Antibody substitutions against a DUF5611 domain-containing protein

How does an antibody grip a surface where acids, bases and greasy side chains sit side by side? Covering a hydrophobic group is usually rewarded, but covering a charge means stripping away its water and supplying a partner in return. The strands and loops of this site, on an archaeal DUF5611 domain-containing protein, pose that problem.

The target sequence: MDYSFKRGFKPDMERIRKVLEEEFPAEIKELDGMLSLSFGALKSIQVSINNKKLNVTTESYSDAKDDQILDTNKRFRNFLEKATGYTAKQRLQMAKKEVSKESKGS

The starting antibody Fv: VH: QVQLVQSGAEVKKPGASVKVSCKASGYTFTNYRMNWVRQAPRQGLEWMGMINPRSGQTRYAQKFKDRVTMTRDTSTSTVYMELSSLRSEDTAVYYCARLPVSDRRGDSGYWGQGTLVTVSS VL: DIVMTQTPLSLSVTPGQPASISCRSSESLRFSKRSSLLYWYLHKPGQPPQLLIYLASNRASGVPDRFSGSGSGTDFTLKISRVEAEDVGVYYCMQDLNFPVTFGGGTKVEIK

Predicted complex (target, then binder):
């Protein structure tokens, strides 16, 4: 999933690492231009910056408990907001715009 | 310098519990998960679980999940592993360990000195 | 759970001779096209385990160059080009790609 950065939110891996550390108090692996961690209901969260966008890939545990799922999802939303500068509502509106462009464009 | 200093050896009877401590120093305690690994006599290394010291969240190996509790005290930079309903096969050396992260050569993995727990009648 | 299978279970080696230890995982340990999250440890009596190789092939700081690791995906090898007396102990492979963290069963290396 690629996410755009709001103005004032630089596409900088050191900044992104700090935001991950704030939201996910977990060990972060940095390897091959990627940050990776495991926390709560997420088996992996992999984060990189590509073409000035935030690329995020996740894999979930199939057996995570409901309270883990809720906590992890809250932290993930907070991470995306702090990293990109856009709220979940704003990101949803941006995604709807992109889908509309794709279906109409060539 | 990173140090992990564990509590001393313990002798327990079957059915009792043991709580091993691991005091961390020389790094930002809350930034790294802490693992517990044991080795029974003439056996291999066995991962028991981990704790995230910032959140207190834990992940336990299935074998131990009903008997193990890992906690931490961020004010003393100390993690604890408590194993209950002890059996003779729980006789082992118990290690706390900060396992290596891929982004740091200087973080070659840091292990406590080990705590021998002997379970005997 | 990712199962780690080591062979052989033990080696008895004449000093100065090579040794080779195999580790096979039940699932790929590949993190990326370039890296597998596979680690080799040496556990000597009376000491905590010592990291020898990280990311399948990189020697940890202070580890002699007679130790080398190779492999990717599911098949990995640790080689000691010339075994010395200080190399005695039990060697373990470990994966830290997914929870639970798992170790191989170990390979005991002894001097003849």

Every binding verdict here is computed from predicted structures, with nothing measured. Antibody residues are marked VH or VL and numbered sequentially along each chain. Each candidate is compared with the working design, the best so far, and only improvements are carried forward.

We begin with VL p.Asp96Gln in CDR-L3. The aspartate forms a salt bridge and a backbone hydrogen bond with target Lys29. Here's the takeaway: predicted binding deteriorates. No reliable pose emerges, but a neutral amide cannot keep a salt bridge, which is the likely cost.

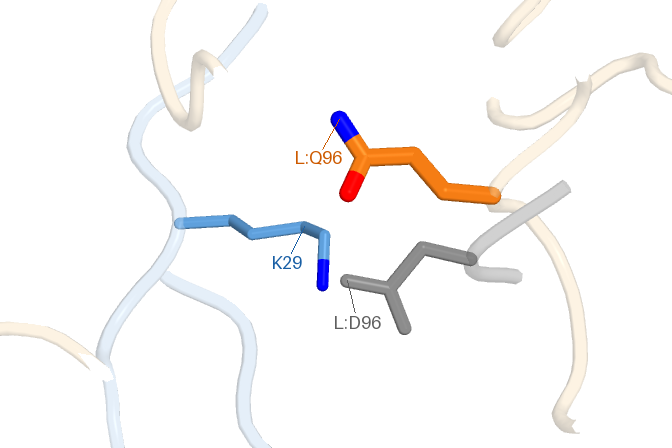
VL p.Asp96Gln, with the old side chain in gray, the new one in orange and target Lys29 in blue. Each close-up shows one of several predicted models, with close polar atoms joined by dashes; the text goes by what most predictions agree on, which may be fewer bonds.

In CDR-L2, VL p.Leu55Glu replaces a leucine resting against target Leu31. As far as predicted binding goes, this is detrimental. The antibody's placement becomes uncertain; a carboxylate is presumably a poor neighbor for a hydrophobic side chain.

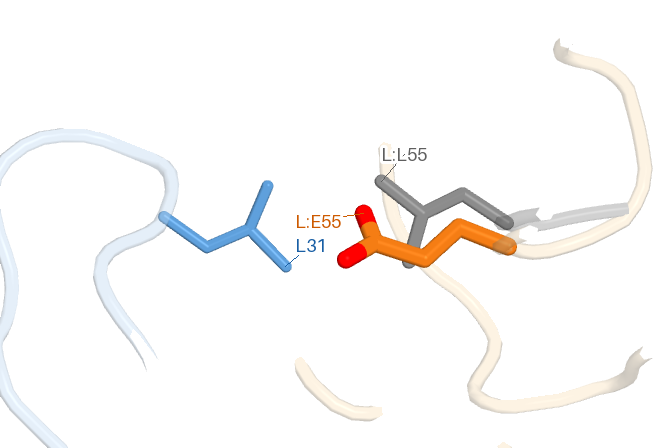
VL p.Leu55Glu, laid onto the earlier pose, with target Leu31.

VH p.Asn31Lys changes a CDR-H1 asparagine that only grazes target Glu27. Its predicted effect on binding is favorable, and this candidate becomes the working design. The lysine brushes target Glu21, Ala26 and Glu27, so attraction to the nearby acids may help. Elsewhere, VH Asp103 replaces VH Ser102 against target Leu31 and nears the like-charged target Asp32, while VL Asp96 loses its backbone hydrogen bond. These mixed changes leave the cause unsettled.

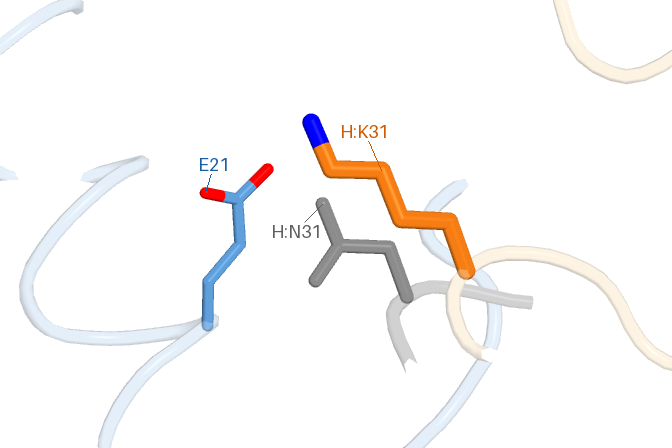
VH p.Asn31Lys with target Glu21.

VL p.Phe99Trp enlarges a CDR-L3 ring in light contact with target Ser38 and Tyr61. The takeaway is that modelled binding deteriorates. The larger ring may not fit, though there is no dependable pose to show it.

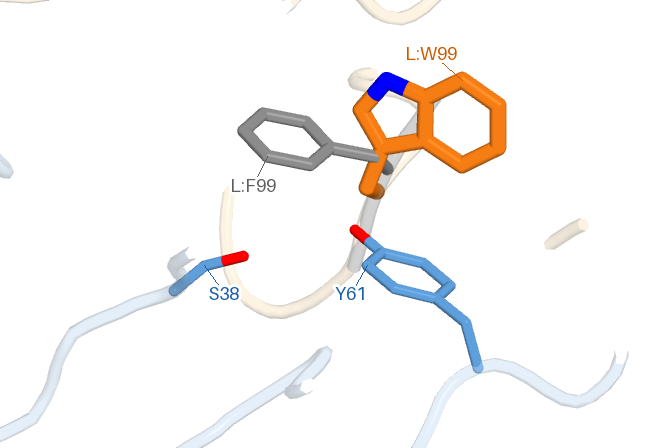
VL p.Phe99Trp with target Ser38 and Tyr61.

VL p.Ser35Lys alters a CDR-L1 serine that hydrogen-bonds to target Asp32. For binding the target, it is predicted to be strongly detrimental, and no convincing pose results. Lysine beside aspartate looks attractive on paper, but a long side chain may lack room here.

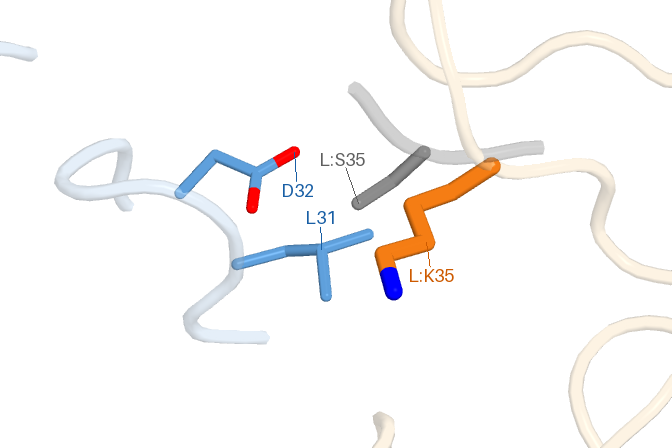
VL p.Ser35Lys with target Leu31 and Asp32.

In the same loop, VL p.Leu37Ala trims a leucine lying against target Lys29. The computed effect on binding is very unfavorable, and the pose is unresolved. Much of a lysine is hydrocarbon, and alanine is probably too short to cover that stem.

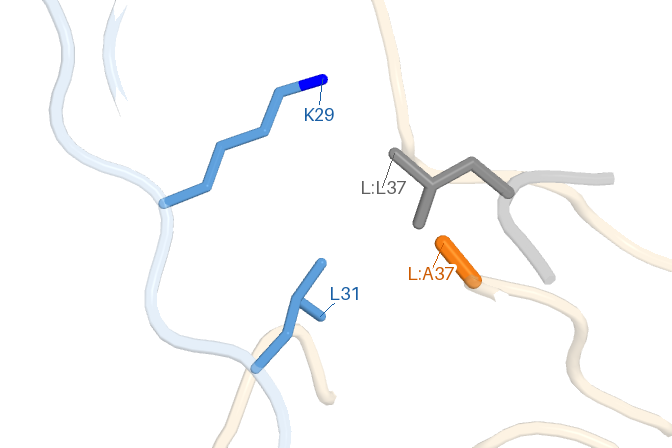
VL p.Leu37Ala with target Lys29 and Leu31.

VL p.Phe31Thr removes a CDR-L1 ring that spans target Leu31, Met34 and Ser36. Here the takeaway is that predicted binding deteriorates sharply. The complex cannot be placed with confidence; a small, polar threonine probably leaves this largely hydrophobic patch uncovered.

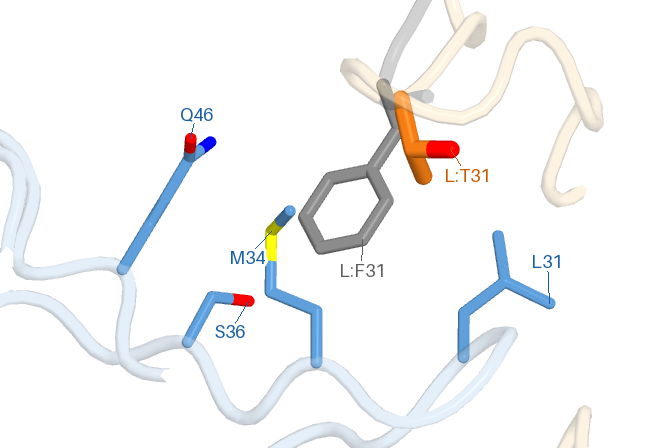
VL p.Phe31Thr with target Leu31, Met34, Ser36 and Gln46.

VH p.Arg33Phe concerns a CDR-H1 arginine that meets target Glu27 through packing, a salt bridge and a backbone hydrogen bond, while sitting near the like-charged target Lys29. As far as modelled binding goes, the substitution is detrimental. The ring lies against target Ala26 and Glu27 and the backbone bond survives, but the salt bridge goes. VH Asn52 and VH Arg54 lose contact with target Pro25, and VH Arg59 leaves target Tyr61. New contacts from VH Gln57, VH Arg59 and VL Asp96 apparently fail to compensate, suggesting that the ring unsettles its surroundings.

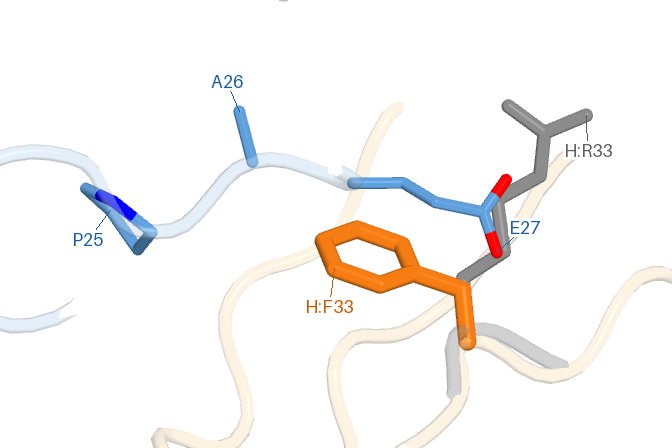
VH p.Arg33Phe, with the old binder laid onto the new pose, beside target Pro25, Ala26 and Glu27.

VL p.Ser35Glu puts an acid in place of the serine bonded to target Asp32. Its predicted effect on binding is very unfavorable, with no trustworthy pose. Repulsion may contribute, but since lysine also fares badly, length or the burial of either charge is a likelier shared cause.

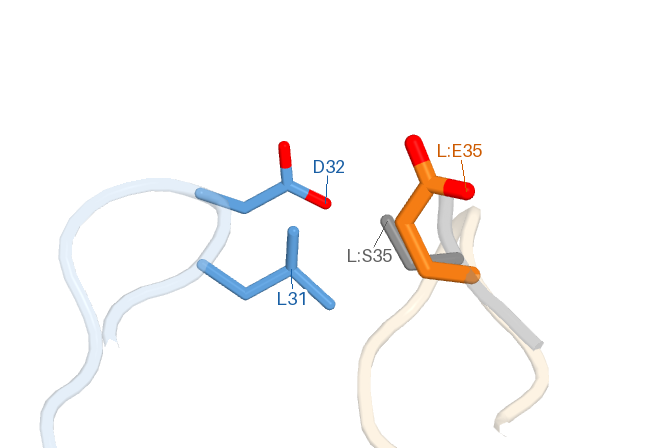
VL p.Ser35Glu with target Leu31 and Asp32.

VL p.Leu37Lys exchanges the leucine against target Lys29 for another lysine. The takeaway: computed binding deteriorates greatly. The geometry is uncertain, and the like charges may repel. Together with alanine, this suggests a need for nonpolar bulk.

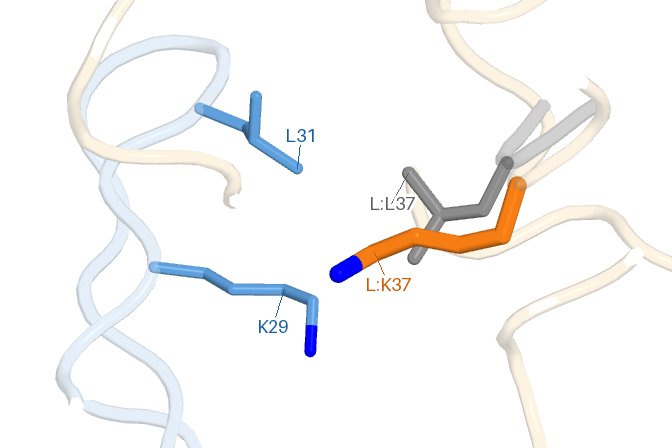
VL p.Leu37Lys, laid onto the earlier pose, with target Lys29 and Leu31.

VL p.Asp96Lys reverses the charge of the aspartate paired with target Lys29. For predicted binding, this is detrimental, and no clear pose emerges. Glutamine and lysine both give up the negative charge, which points to the salt bridge as this position's contribution.

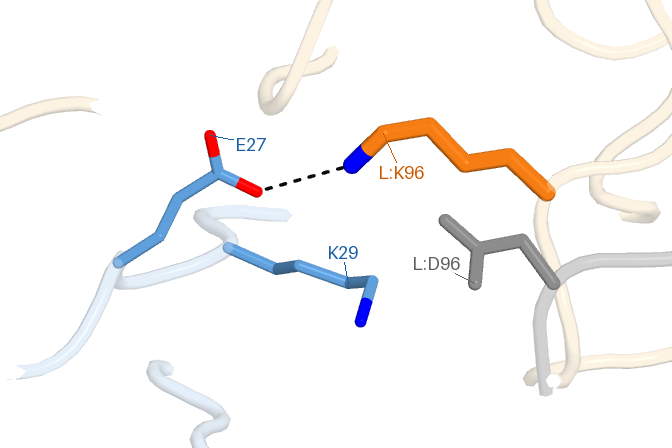
VL p.Asp96Lys with target Glu27 and Lys29.

In CDR-H3, VH p.Asp103Glu lengthens an aspartate that touches target Leu31 and hydrogen-bonds to the backbone of target Asp32, close to that residue's negative charge. The predicted effect on binding is about null, so the working design keeps aspartate. Glutamate trades those contacts for a backbone-to-backbone hydrogen bond with target Glu30, perhaps an even exchange.

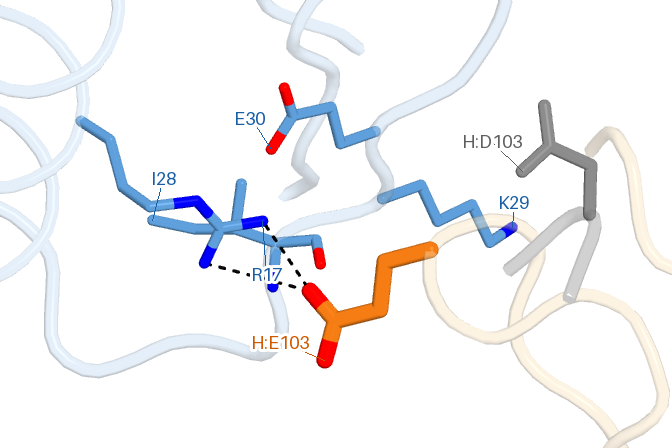
VH p.Asp103Glu, with the old binder laid onto the new pose, beside target Arg17, Ile28, Lys29 and Glu30.

VL p.Phe31Arg replaces the ring over target Leu31, Met34 and Ser36 with a long, charged side chain. Here's the takeaway: expected binding deteriorates steeply. No firm pose is available, but with threonine and arginine both faring badly, the patch seems to need hydrophobic surface as well as size.

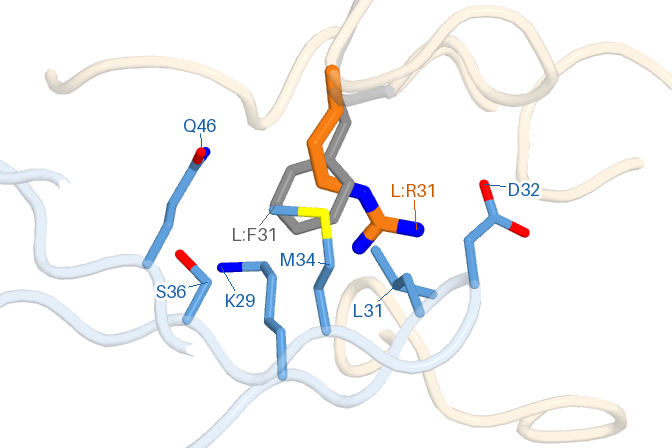
VL p.Phe31Arg, laid onto the earlier pose, with target Lys29, Leu31, Asp32, Met34, Ser36 and Gln46.

VL p.Asn98Trp changes a CDR-L3 asparagine nestled against target Lys43. As far as binding goes, it is predicted to be detrimental. The tryptophan makes no consistent target contact, perhaps because it cannot fit where the smaller amide sits.

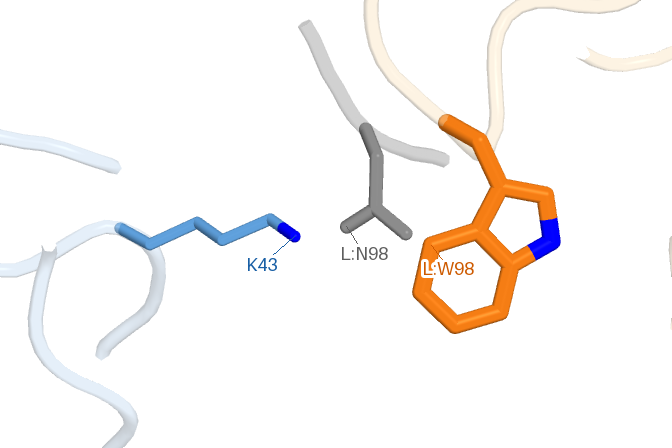
VL p.Asn98Trp with target Lys43.

VL p.Ser35Val swaps the serine hydrogen-bonded to target Asp32 for a branched, nonpolar residue. The modelled effect on binding is favorable, and the substitution joins the working design. Valine rests against target Asp32, VL Arg34 gains a salt bridge to that same acid, and VH Asp103 no longer crowds its charge. Unlike lysine or glutamate, a compact, uncharged residue may fit while letting its neighbor supply the countercharge.

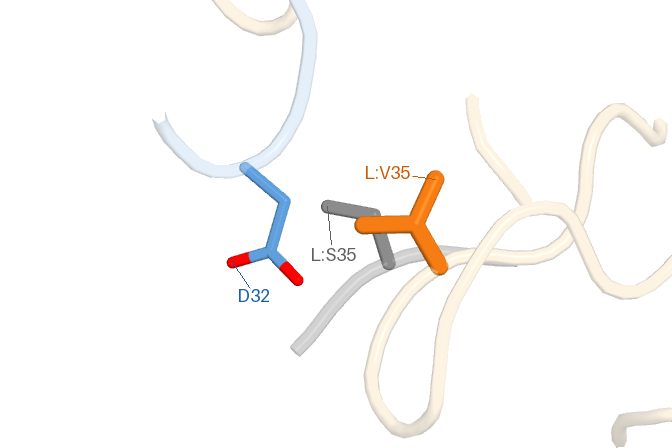
VL p.Ser35Val with target Asp32.

VH p.Arg33Asn puts a short amide in place of the arginine that pairs with target Glu27 near target Lys29. The takeaway is that predicted binding improves, and the working design takes up the asparagine. It keeps the packing and backbone hydrogen bond with target Glu27, while VH Arg59 gains a hydrogen bond to target Ser38. Phenylalanine also removes the charge, so relief of repulsion cannot be the whole explanation; asparagine probably provides that relief with less disturbance.

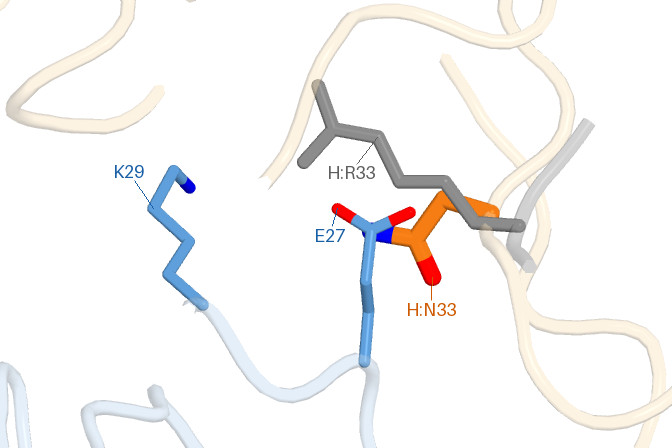
VH p.Arg33Asn with target Glu27 and Lys29.

VH p.Asp103Leu replaces an aspartate that now hydrogen-bonds to the backbones of target Glu30 and Asp32 and touches target Leu31. For computed binding, this is strongly detrimental. Leucine keeps only the contact with target Leu31. Since glutamate is tolerated in an earlier design, a polar side chain here may help hold CDR-H3 against the target backbone.

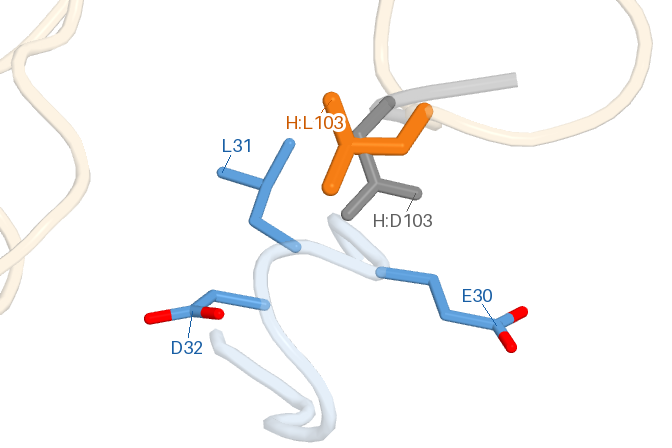
VH p.Asp103Leu with target Glu30, Leu31 and Asp32.

The best design overall carries VH p.Asn31Lys, VH p.Arg33Asn and VL p.Ser35Val. Its interface is confidently modelled, and its predicted binding is far better than that of the starting antibody.

Its sequence: VH: QVQLVQSGAEVKKPGASVKVSCKASGYTFTKYNMNWVRQAPRQGLEWMGMINPRSGQTRYAQKFKDRVTMTRDTSTSTVYMELSSLRSEDTAVYYCARLPVSDRRGDSGYWGQGTLVTVSS VL: DIVMTQTPLSLSVTPGQPASISCRSSESLRFSKRVSLLYWYLHKPGQPPQLLIYLASNRASGVPDRFSGSGSGTDFTLKISRVEAEDVGVYYCMQDLNFPVTFGGGTKVEIK

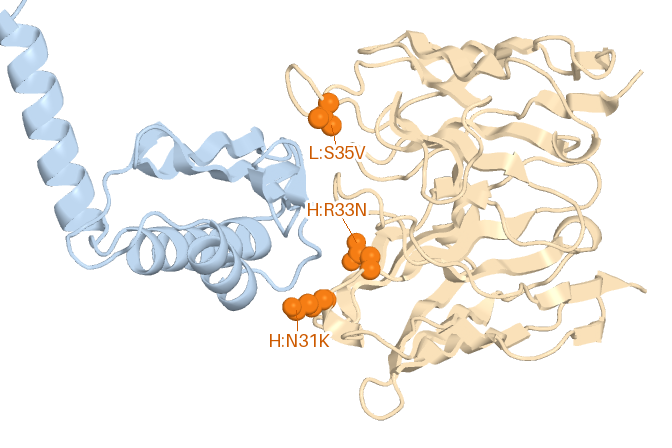
The final complex, with the target pale blue, the antibody pale orange and side chains that differ from the start as orange spheres.

What, then, does this target want? The predictions favor an interface built along target Glu27 to Asp32. They favor hydrophobic cover from VL Phe31 over target Leu31 and Met34, VL Leu55 against target Leu31, and VL Leu37 along target Lys29. Around that cover, VL Asp96 pairs with target Lys29. VL Arg34 and VH Arg104 pair with target Asp32 and Glu30 respectively, and CDR-H2 reaches target Pro25 and Tyr61, although no candidate tests those antibody positions directly.

The predictions also favor a compact, uncharged residue at VL 35, a small amide at VH 33, lysine at VH 31 and an acid at VH 103. They disfavor shrinking or charging the hydrophobic cover, removing the acid at VL 96 or VH 103, placing long charged side chains at VL 35, and introducing bulky rings at VH 33, VL 98 or VL 99.